# Nanobody replacements against a NIPSNAP family containing protein

Target, a NIPSNAP family containing protein (possibly a single domain): MRVFQLRTYTLKTPEAAAQYAEIWYAHITSLKAFHIQTHGVFQPLAHERQVIALVSYPENADVPALGAAYMSSDAFRADMAGFDIAMIEKVEETLLGALPASPLQ

Starting nanobody: QVKLEESGGGSVQAGGSLRLSCAASGHIQSINFMGWFRQVPGKEREGVARIMALNDLEWYADSVRDRFTISQDNAKNTVYLQMNSLKLEDTAIYYCTLAQATNGGVIEFYEVWGQGTQVTVSS

Computed backbone of the complex, before any changes:
């Protein structure tokens, strides 16, 4: 059973949020090398400074360690090239288990 | 509790070079980034360059790209800004900054600022 995570990124400006949303085209691909699946990437209709991603990890993943390994990778560095990391104000993370009725398993 | 020690400012003729240093001390998290902002009196503060400790990810403002180089010595928690081909427009107060995360379930960055270092470029 995979472990899901809802990730909410708050950017300092709407422009930075749009830039970060564009980066997720690359993140979707680069995360696959770490066996992290992306199930959706969203922008809240009422919050112009946020990007929301729903991802999942392998059943036995050490989520903090896998996240750190990804952030240390060349793929992550390439994805983030030209983006000012200081524009990320905060990241909210919620680990989730899929309920039996969930279409995502 | 984090302290920043800045050095390396001063005066130089246009086309010259300067090197800024900033050493951080205290409790420093592994996920952090350091860099510089600058401010010309009467204008808004602008970011200059940043480097992320974990992965050496660099960022530069367009106005300094290809002239400035940021680097780090993580063993000393120290960052360096090599400023080449200096222009009159680079005259400003340069502030070292450190940002790091504080919370487990919410990763929120807070910033520590240095006192500022005057850089003056003259013709």
């Amino acid at each position: 059973m995979r472990v899901f995570q809802l990730r909410t990124y708050t950017l300092k400006t709407p422009e930075a949020a749009a830039q970060y949303a564009e980066i997720w085209y690359a993140h979707i691909t680069s995360l696959k090398a770490f066996h992290i699946q992306t199930h959706g990437v969203f922008q809240p209709l009422a919050h112009e400074r946020q990007v929301i991603a729903l991802v999942s990890y392998p059943e036995n993943a050490d989520v903090p360690a896998l996240g750190a390994a990804y952030m240390s990778s060349d793929a992550f560095r390439a994805d983030m090239a030209g983006f000012d990391i200081a524009m990320i104000e905060k990241v909210e993370e919620t680990l989730l288990g899929a309920l039996p009725a969930s279409p995502l398993q | 509790q984090v302290k920043l020690e800045e050095s390396g400012g001063g005066s130089v003729q246009a086309g010259g070079s300067l090197r800024l240093s900033c050493a951080a001390s205290g409790h420093i998290q592994s996920i952090n980034f350091m860099g510089w902002f600058r401010q010309v009196p009467g204008k808004e503060r602008e970011g200059v360059a940043r480097i992320m400790a974990l992965n050496d990810l660099e960022w530069y403002a367009d106005s300094v790209r290809d002239r400035f180089t940021i680097s780090q010595d993580n063993a000393k928690n120290t960052v360096y800004l090599q400023m080449n081909s200096l222009k009159l427009e680079d005259t400003a107060i340069y502030y070292c900054t450190l940002a790091q995360a504080t919370n487990g379930g919410v990763i929120e960055f807070y910033e520590v600022w240095g006192q500022g270092t005057q850089v003056t470029v003259s013709s």

The site comprised target helices around Met71, Phe76, Arg77, Met80, Ile85 and Ala86, a strand from Glu89 to Glu93, and loop residues including Lys12 and Asp84. The binder's CDR1 and CDR2 faced the helical part, and its CDR3 ran along the strand. Numbering is sequential along each chain, not by an antibody scheme.

All structures and binding outcomes here were computed, and none was measured experimentally. Each design was made from, and compared with, the best one so far, called the parent.

## R50E, I107F and F109L

Binder Arg50 (CDR2) formed a salt bridge with target Asp84. In CDR3, Ile107 packed against target Val91 and hydrogen-bonded to it through the backbone, while Phe109 grazed target Ile88 and Glu89. The predicted effect of replacing all three was strongly negative, with no reliable pose. Charge repulsion from Asp84 may have contributed.

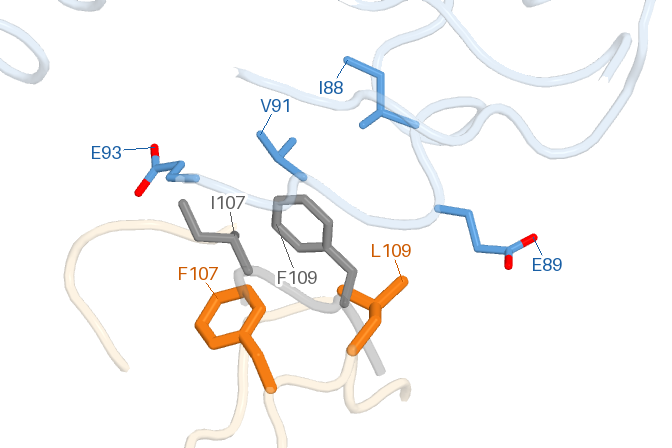
I107F and F109L on the parent's pose near target Ile88, Glu89, Val91 and Glu93, with old side chains gray, new ones orange and target residues blue. Here and below, any dashes link polar atoms that lie close in one sampled model; only those that persist from model to model count as bonds in the text.

## G105Y

Binder Gly105 (CDR3) shared a backbone hydrogen bond with target Glu93. The predicted effect was neutral, and the parent was kept. Tyrosine lost that bond and only brushed target Val91, Glu92 and Glu93, suggesting that the bond was dispensable.

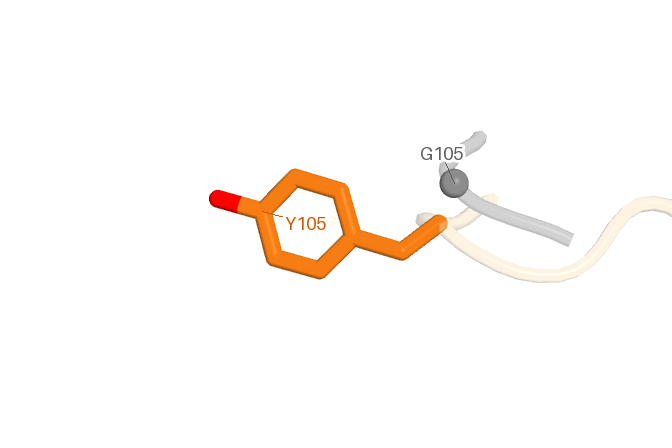
G105Y, with no target residue near enough to draw.

## F33L, N55A and F109Q

Binder Phe33 (CDR1) rested on target Ile85 and Ala86. Asn55 (CDR2) hydrogen-bonded to target Met71 and Arg77, and Phe109 made only light contact. These replacements had a large negative predicted effect and left the binding mode uncertain. The loss of aromatic rings and of a polar side chain could each have mattered.

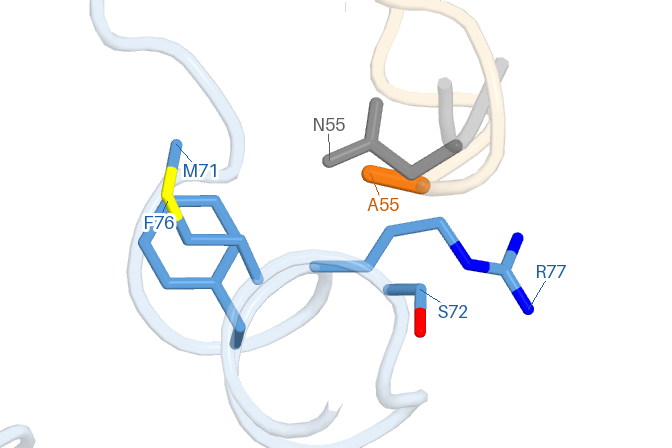
N55A beside target Met71, Ser72, Phe76 and Arg77.

## F33I, N55P and F109Y

The same binder residues were replaced: Phe33 on target Ile85 and Ala86, Asn55 by target Met71 and Arg77, and Phe109 near the strand. The predicted effect was sharply negative, and no dependable complex emerged. Proline may have distorted CDR2, but its role was not isolated.

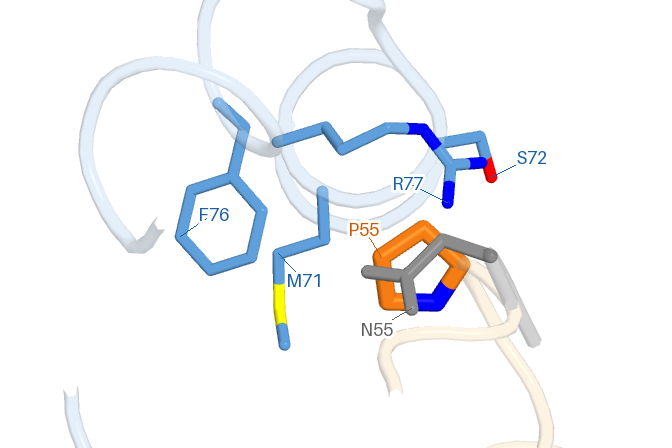
N55P beside target Met71, Ser72, Phe76 and Arg77.

## F109S

Binder Phe109, in slight contact with target Ile88 and Glu89, became serine. This single replacement had a strongly negative predicted effect, leaving no trustworthy pose. Such light contacts did not explain the loss, although the ring may have supported the shape of CDR3.

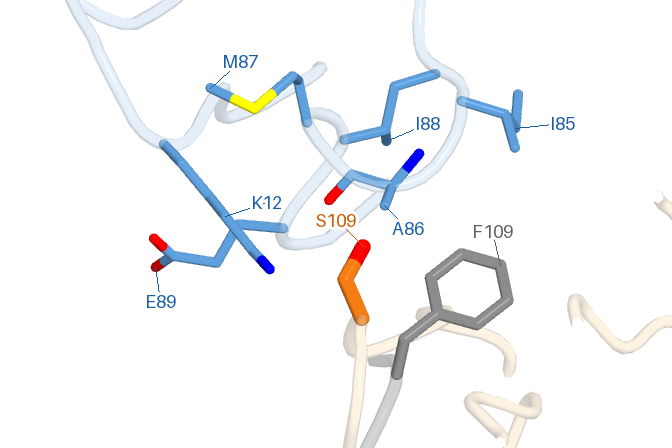
F109S on the parent's pose near target Ile85, Ile88 and Glu89.

## R50Y, N55D and G105V

Binder Arg50 paired with target Asp84, Asn55 bonded to target Met71 and Arg77, and Gly105 bonded to target Glu93. The predicted effect was heavily negative, and the binder could not be placed reliably. Tyrosine cannot form a salt bridge, and aspartate cannot donate asparagine's side-chain hydrogen bond to the Met71 backbone. Either could have contributed.

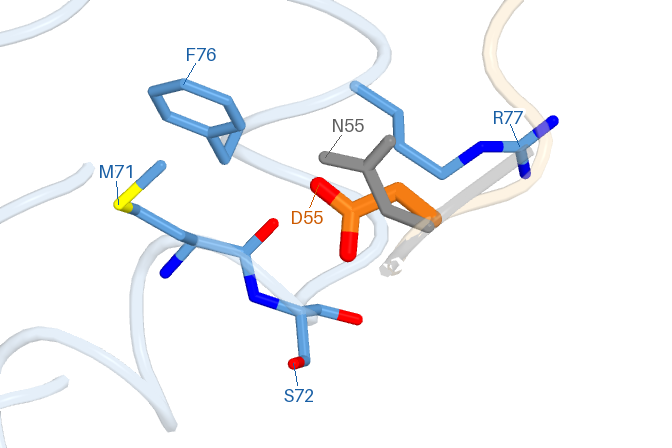
N55D on the parent's pose near target Met71, Phe76 and Arg77.

## R50Y, W59K and I107N

Binder Arg50 and Trp59 (CDR2) both met target Asp84, by charge and packing respectively, while Ile107 lay against target Val91. A large negative effect was predicted, without a settled pose. Removing both partners of Asp84 was a plausible cause, since lysine offers charge but lacks tryptophan's broad face.

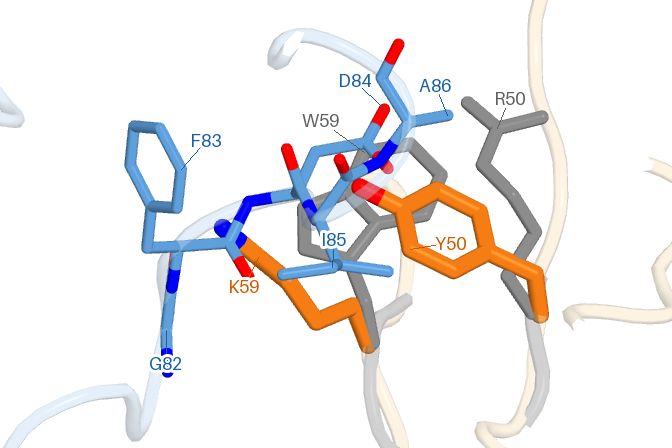
W59K and R50Y on the parent's pose near target Phe83, Asp84 and Ala86.

## D56Y, L57M and V106N

In binder CDR2, Asp56 grazed target Arg77 and Leu57 packed against target Met80. Val106 (CDR3) lay on target Lys90 and Glu92. The predicted effect was very negative. With no credible pose, the loss could not be divided between the two altered loops.

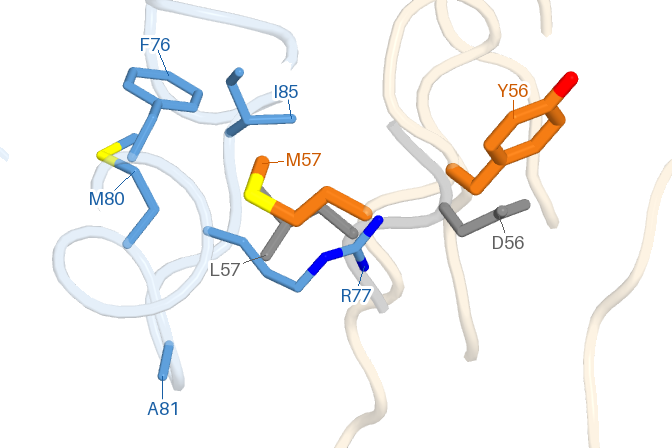
L57M and D56Y near target Arg77, Met80 and Ala81.

## S30G, N55S and I107L

Binder Ser30 (CDR1) had no consistent target contact, Asn55 bonded to target Met71 and Arg77, and Ile107 met target Val91. The predicted effect was positive, and this design became the parent.

Binder Ser55 gave up the Met71 bond, kept the backbone bond to Arg77 and packed against target Phe76. Leu107 retained its hold on Val91 and reached target Glu93, while Gly30 made no steady contact. Binder Leu54 gained target Ala68 and Ser72, though Glu111 lost its salt bridge with target Lys12. The smaller serine may have let CDR2 sit closer, but no replacement could be credited alone.

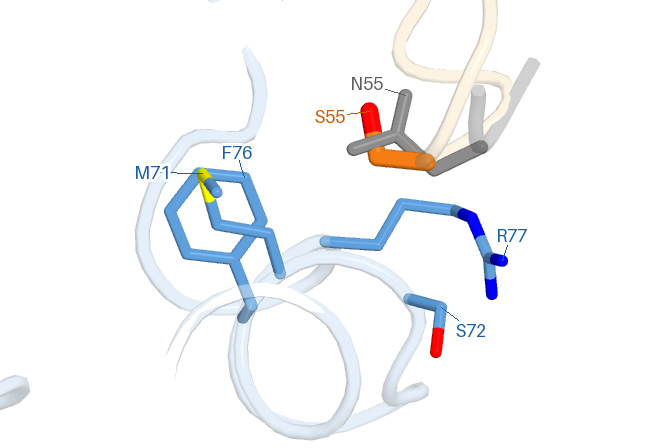
N55S beside target Met71, Ser72, Phe76 and Arg77.

## L54I

Binder Leu54 (CDR2) packed against target Ala68, Met71 and Ser72. Isoleucine had a positive predicted effect and was carried forward. It kept Ala68 and Met71 but not Ser72, and binder Leu107 lost touch with target Glu93. The contacts did not account for the gain, but the branching of isoleucine may have fitted this hydrophobic patch better.

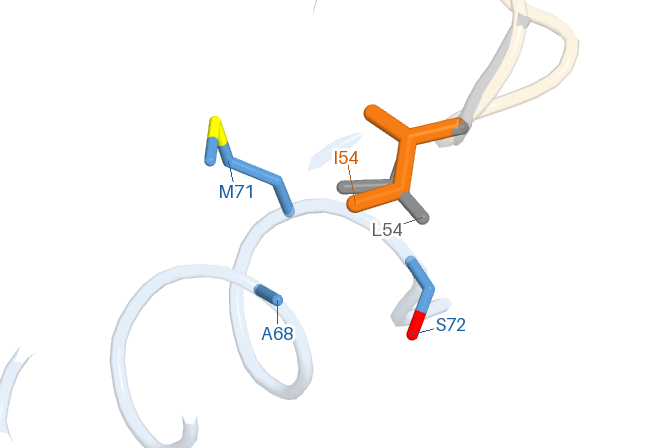
L54I against target Ala68, Met71 and Ser72.

## D56N, V106S and F109L

Binder Asp56 skimmed target Arg77, Val106 lay on target Glu92, and Phe109 now shared a backbone hydrogen bond with target Glu89. The predicted effect was strongly negative, with the pose unresolved. Losing the Phe109 ring was a possible cause, consistent with F109S.

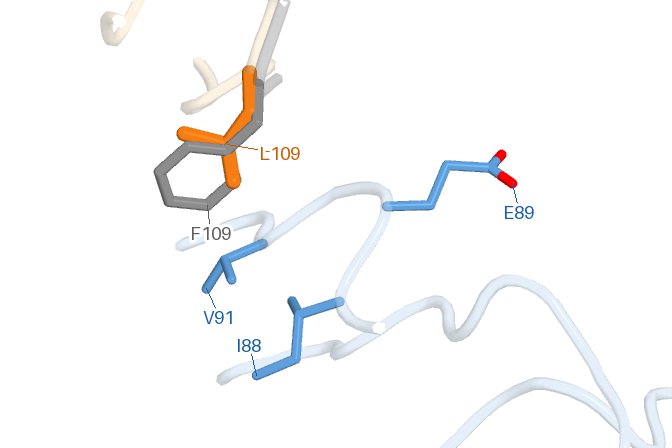
F109L near target Ile88, Glu89 and Val91.

## V106T

Binder Val106 packed against target Glu92. Threonine, similar in shape but polar, had a negative predicted effect, and the parent stood. The side chain met target Lys90 instead, a shift that may have been unfavorable with the rest of this CDR3 unchanged.

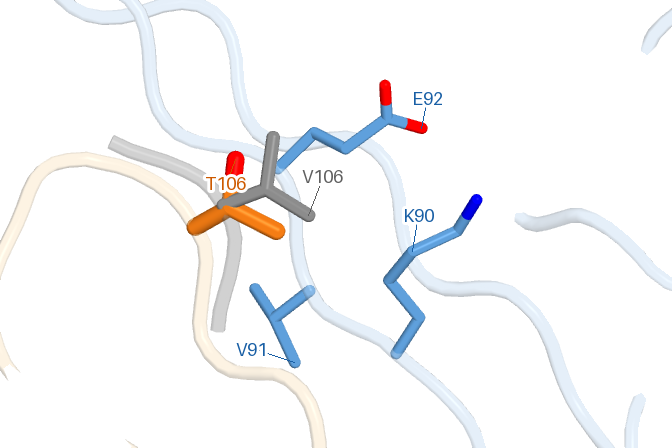
V106T beside target Lys90, Val91 and Glu92.

## E58T

Binder Glu58 (CDR2) made no lasting contact with the target. The predicted effect of replacing it was large and negative, and no reliable pose remained. Interface contacts offered no explanation. An indirect effect on CDR2 was possible.

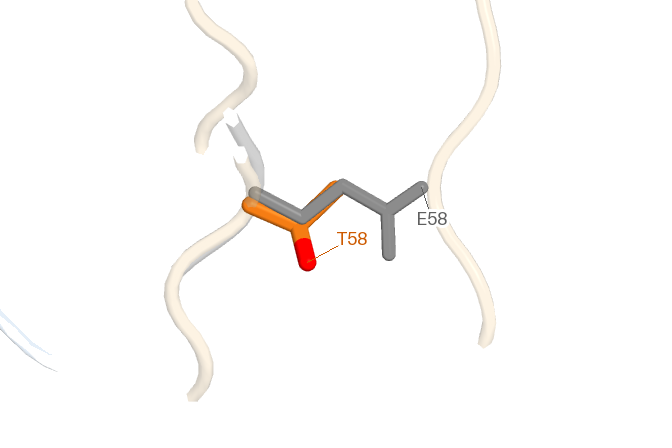
E58T on the parent's pose, with no target residue near enough to draw.

## E108R

Binder Glu108 (CDR3) lay against target Lys90. Reversing its charge had a strongly negative predicted effect. Arginine still packed against Lys90 but brought two positive charges together, making repulsion the likely reason.

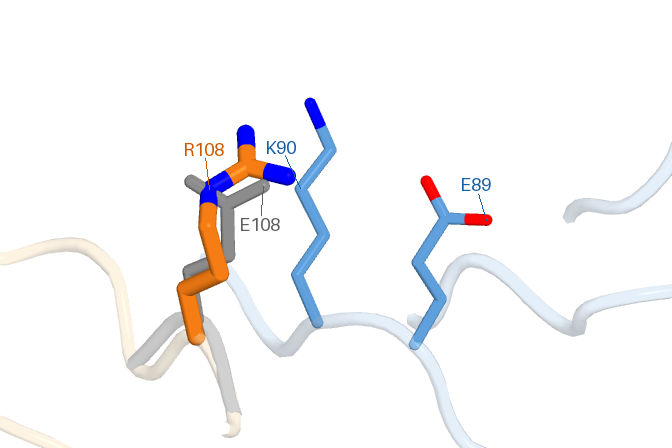
E108R beside target Glu89 and Lys90.

## S55N, L107K and E108R

Binder Ser55 contacted target Phe76 and Arg77, Leu107 met target Val91, and Glu108 met target Lys90. The predicted effect was steeply negative, and the complex was poorly defined. E108R had been damaging alone and could have sufficed, so little could be learned about the other replacements.

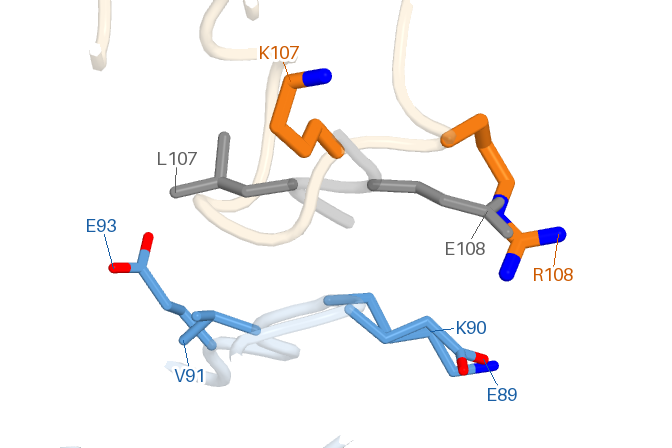
L107K and E108R on the parent's pose near target Lys90, Val91 and Glu93.

## F33L, S55F and L107T

Binder Phe33 covered target Ile85 and Ala86, Ser55 sat by target Phe76 and Arg77, and Leu107 lay along target Val91. Together, the replacements had a large negative predicted effect and gave no dependable pose. Phenylalanine may have crowded position 55, or leucine may have packed less well at 33.

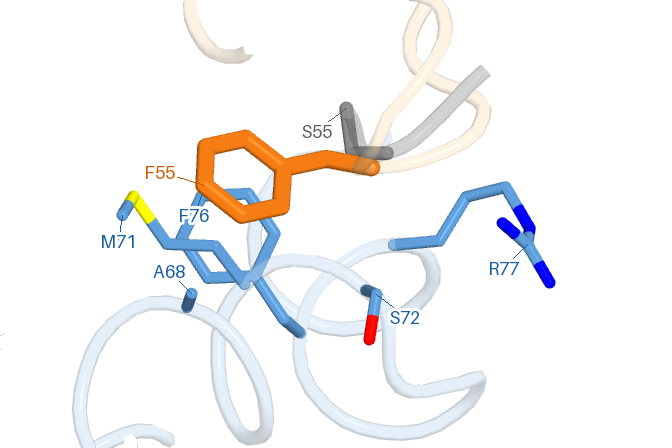
S55F on the parent's pose near target Met71, Phe76 and Arg77.

## V106T, L107G and Y110H

In binder CDR3, Val106 touched target Glu92, Leu107 packed against and bonded to target Val91, and Tyr110 had no steady target contact. The predicted effect was positive, and all three replacements entered the parent.

Binder Gly107 kept the backbone bond to Val91 without a side chain. Thr106 packed against target Glu93, Phe109 gained packing against target Ile88, and His110 still made no consistent contact. Because V106T alone had been unfavorable, the gain apparently depended on one or both accompanying replacements. Glycine may have freed the loop to settle differently along the strand.

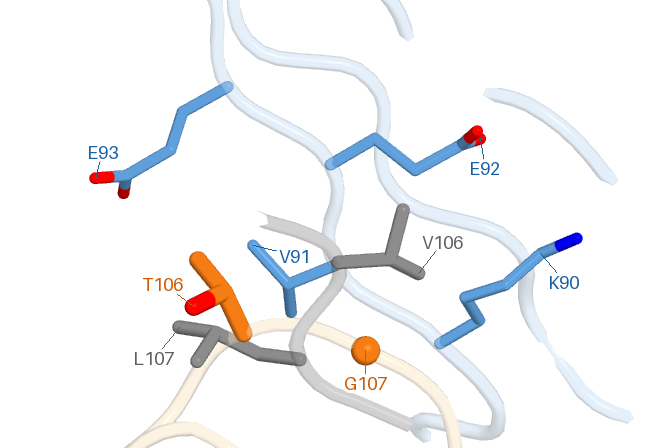
L107G and V106T along target Lys90, Val91, Glu92 and Glu93.

## I31N, I54V and L57F

Binder Ile31 (CDR1) packed against target Met71, Ile54 against target Ala68 and Met71, and Leu57 against target Arg77 and Met80. The predicted effect was strongly negative.

Binder Asn31 only grazed Met71, and Val54 lost Ala68 while gaining a backbone bond to target Ser72. Phe57 additionally reached target Ala81, and binder Arg50, Trp59 and Thr106 also gained contacts. These additions did not compensate, perhaps because hydrophobic packing around Met71 had weakened.

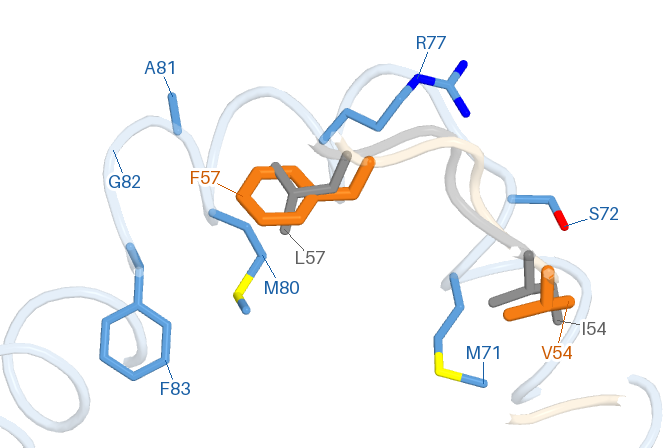
L57F and I54V near target Met71, Ser72, Arg77, Met80 and Ala81.

## G107D, E108Y and F109R

Binder Gly107 and Phe109 made backbone bonds to target Val91 and Glu89, respectively. Phe109 also packed against target Ile88, and Glu108 against target Lys90. A large negative effect was predicted, with no reliable pose. Replacing these consecutive residues, including the Phe109 ring, probably disrupted pairing with the strand.

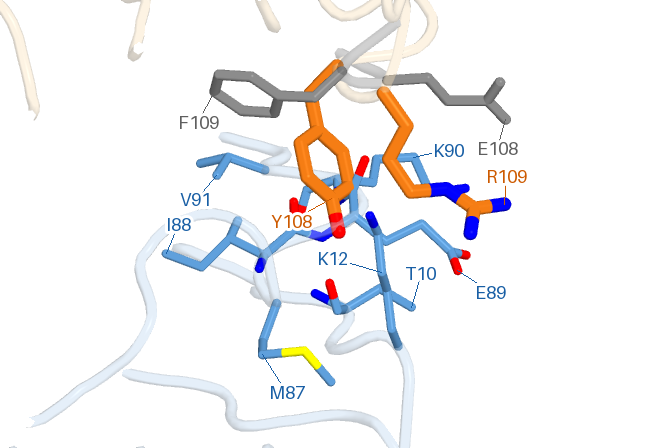
E108Y and F109R on the parent's pose near target Ile88, Glu89, Lys90 and Val91.

## The best design

Final nanobody: QVKLEESGGGSVQAGGSLRLSCAASGHIQGINFMGWFRQVPGKEREGVARIMAISDLEWYADSVRDRFTISQDNAKNTVYLQMNSLKLEDTAIYYCTLAQATNGGTGEFHEVWGQGTQVTVSS

The best design carried S30G, L54I, N55S, V106T, L107G and Y110H. Its predicted binding was far better than that of the starting nanobody, and its interface was modelled with confidence. The salt bridge between binder Glu111 and target Lys12 was present again.

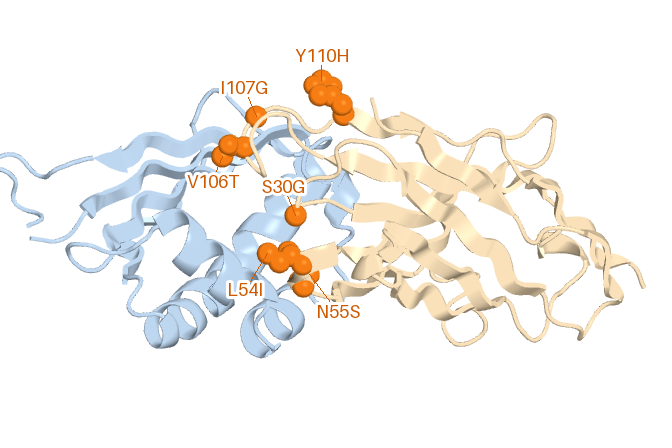
The final complex, with the target pale blue, the binder pale orange and side chains differing from the start as orange spheres.

## What the predictions favored at this site

On the helical part, the predictions favored hydrophobic binder side chains: Ile31 and Ile54 at target Met71, Phe33 and Met52 at target Ile85, and Leu57 at target Met80. Small Ser55 fitted beside target Phe76 and Arg77, while binder Arg50 and Trp59 supplied positive charge and aromatic packing at target Asp84. Of these positions, only 54 was tested alone, and isoleucine was preferred to leucine.

Along the strand, the predictions favored backbone pairing of binder positions 107 and 109 with target Val91 and Glu89. Position 107 needed no side chain when accompanied by Thr106 and His110, whereas every design lacking Phe109 fared much worse. Acidic binder residues at 108 and 111 suited target Lys90 and Lys12.

The predictions argued most clearly against a positive charge at binder position 108, against losing the Phe109 ring, and against E58T, despite that residue's lack of steady target contact. They also disfavored V106T on its own, and every combination that replaced binder Phe33 or Arg50.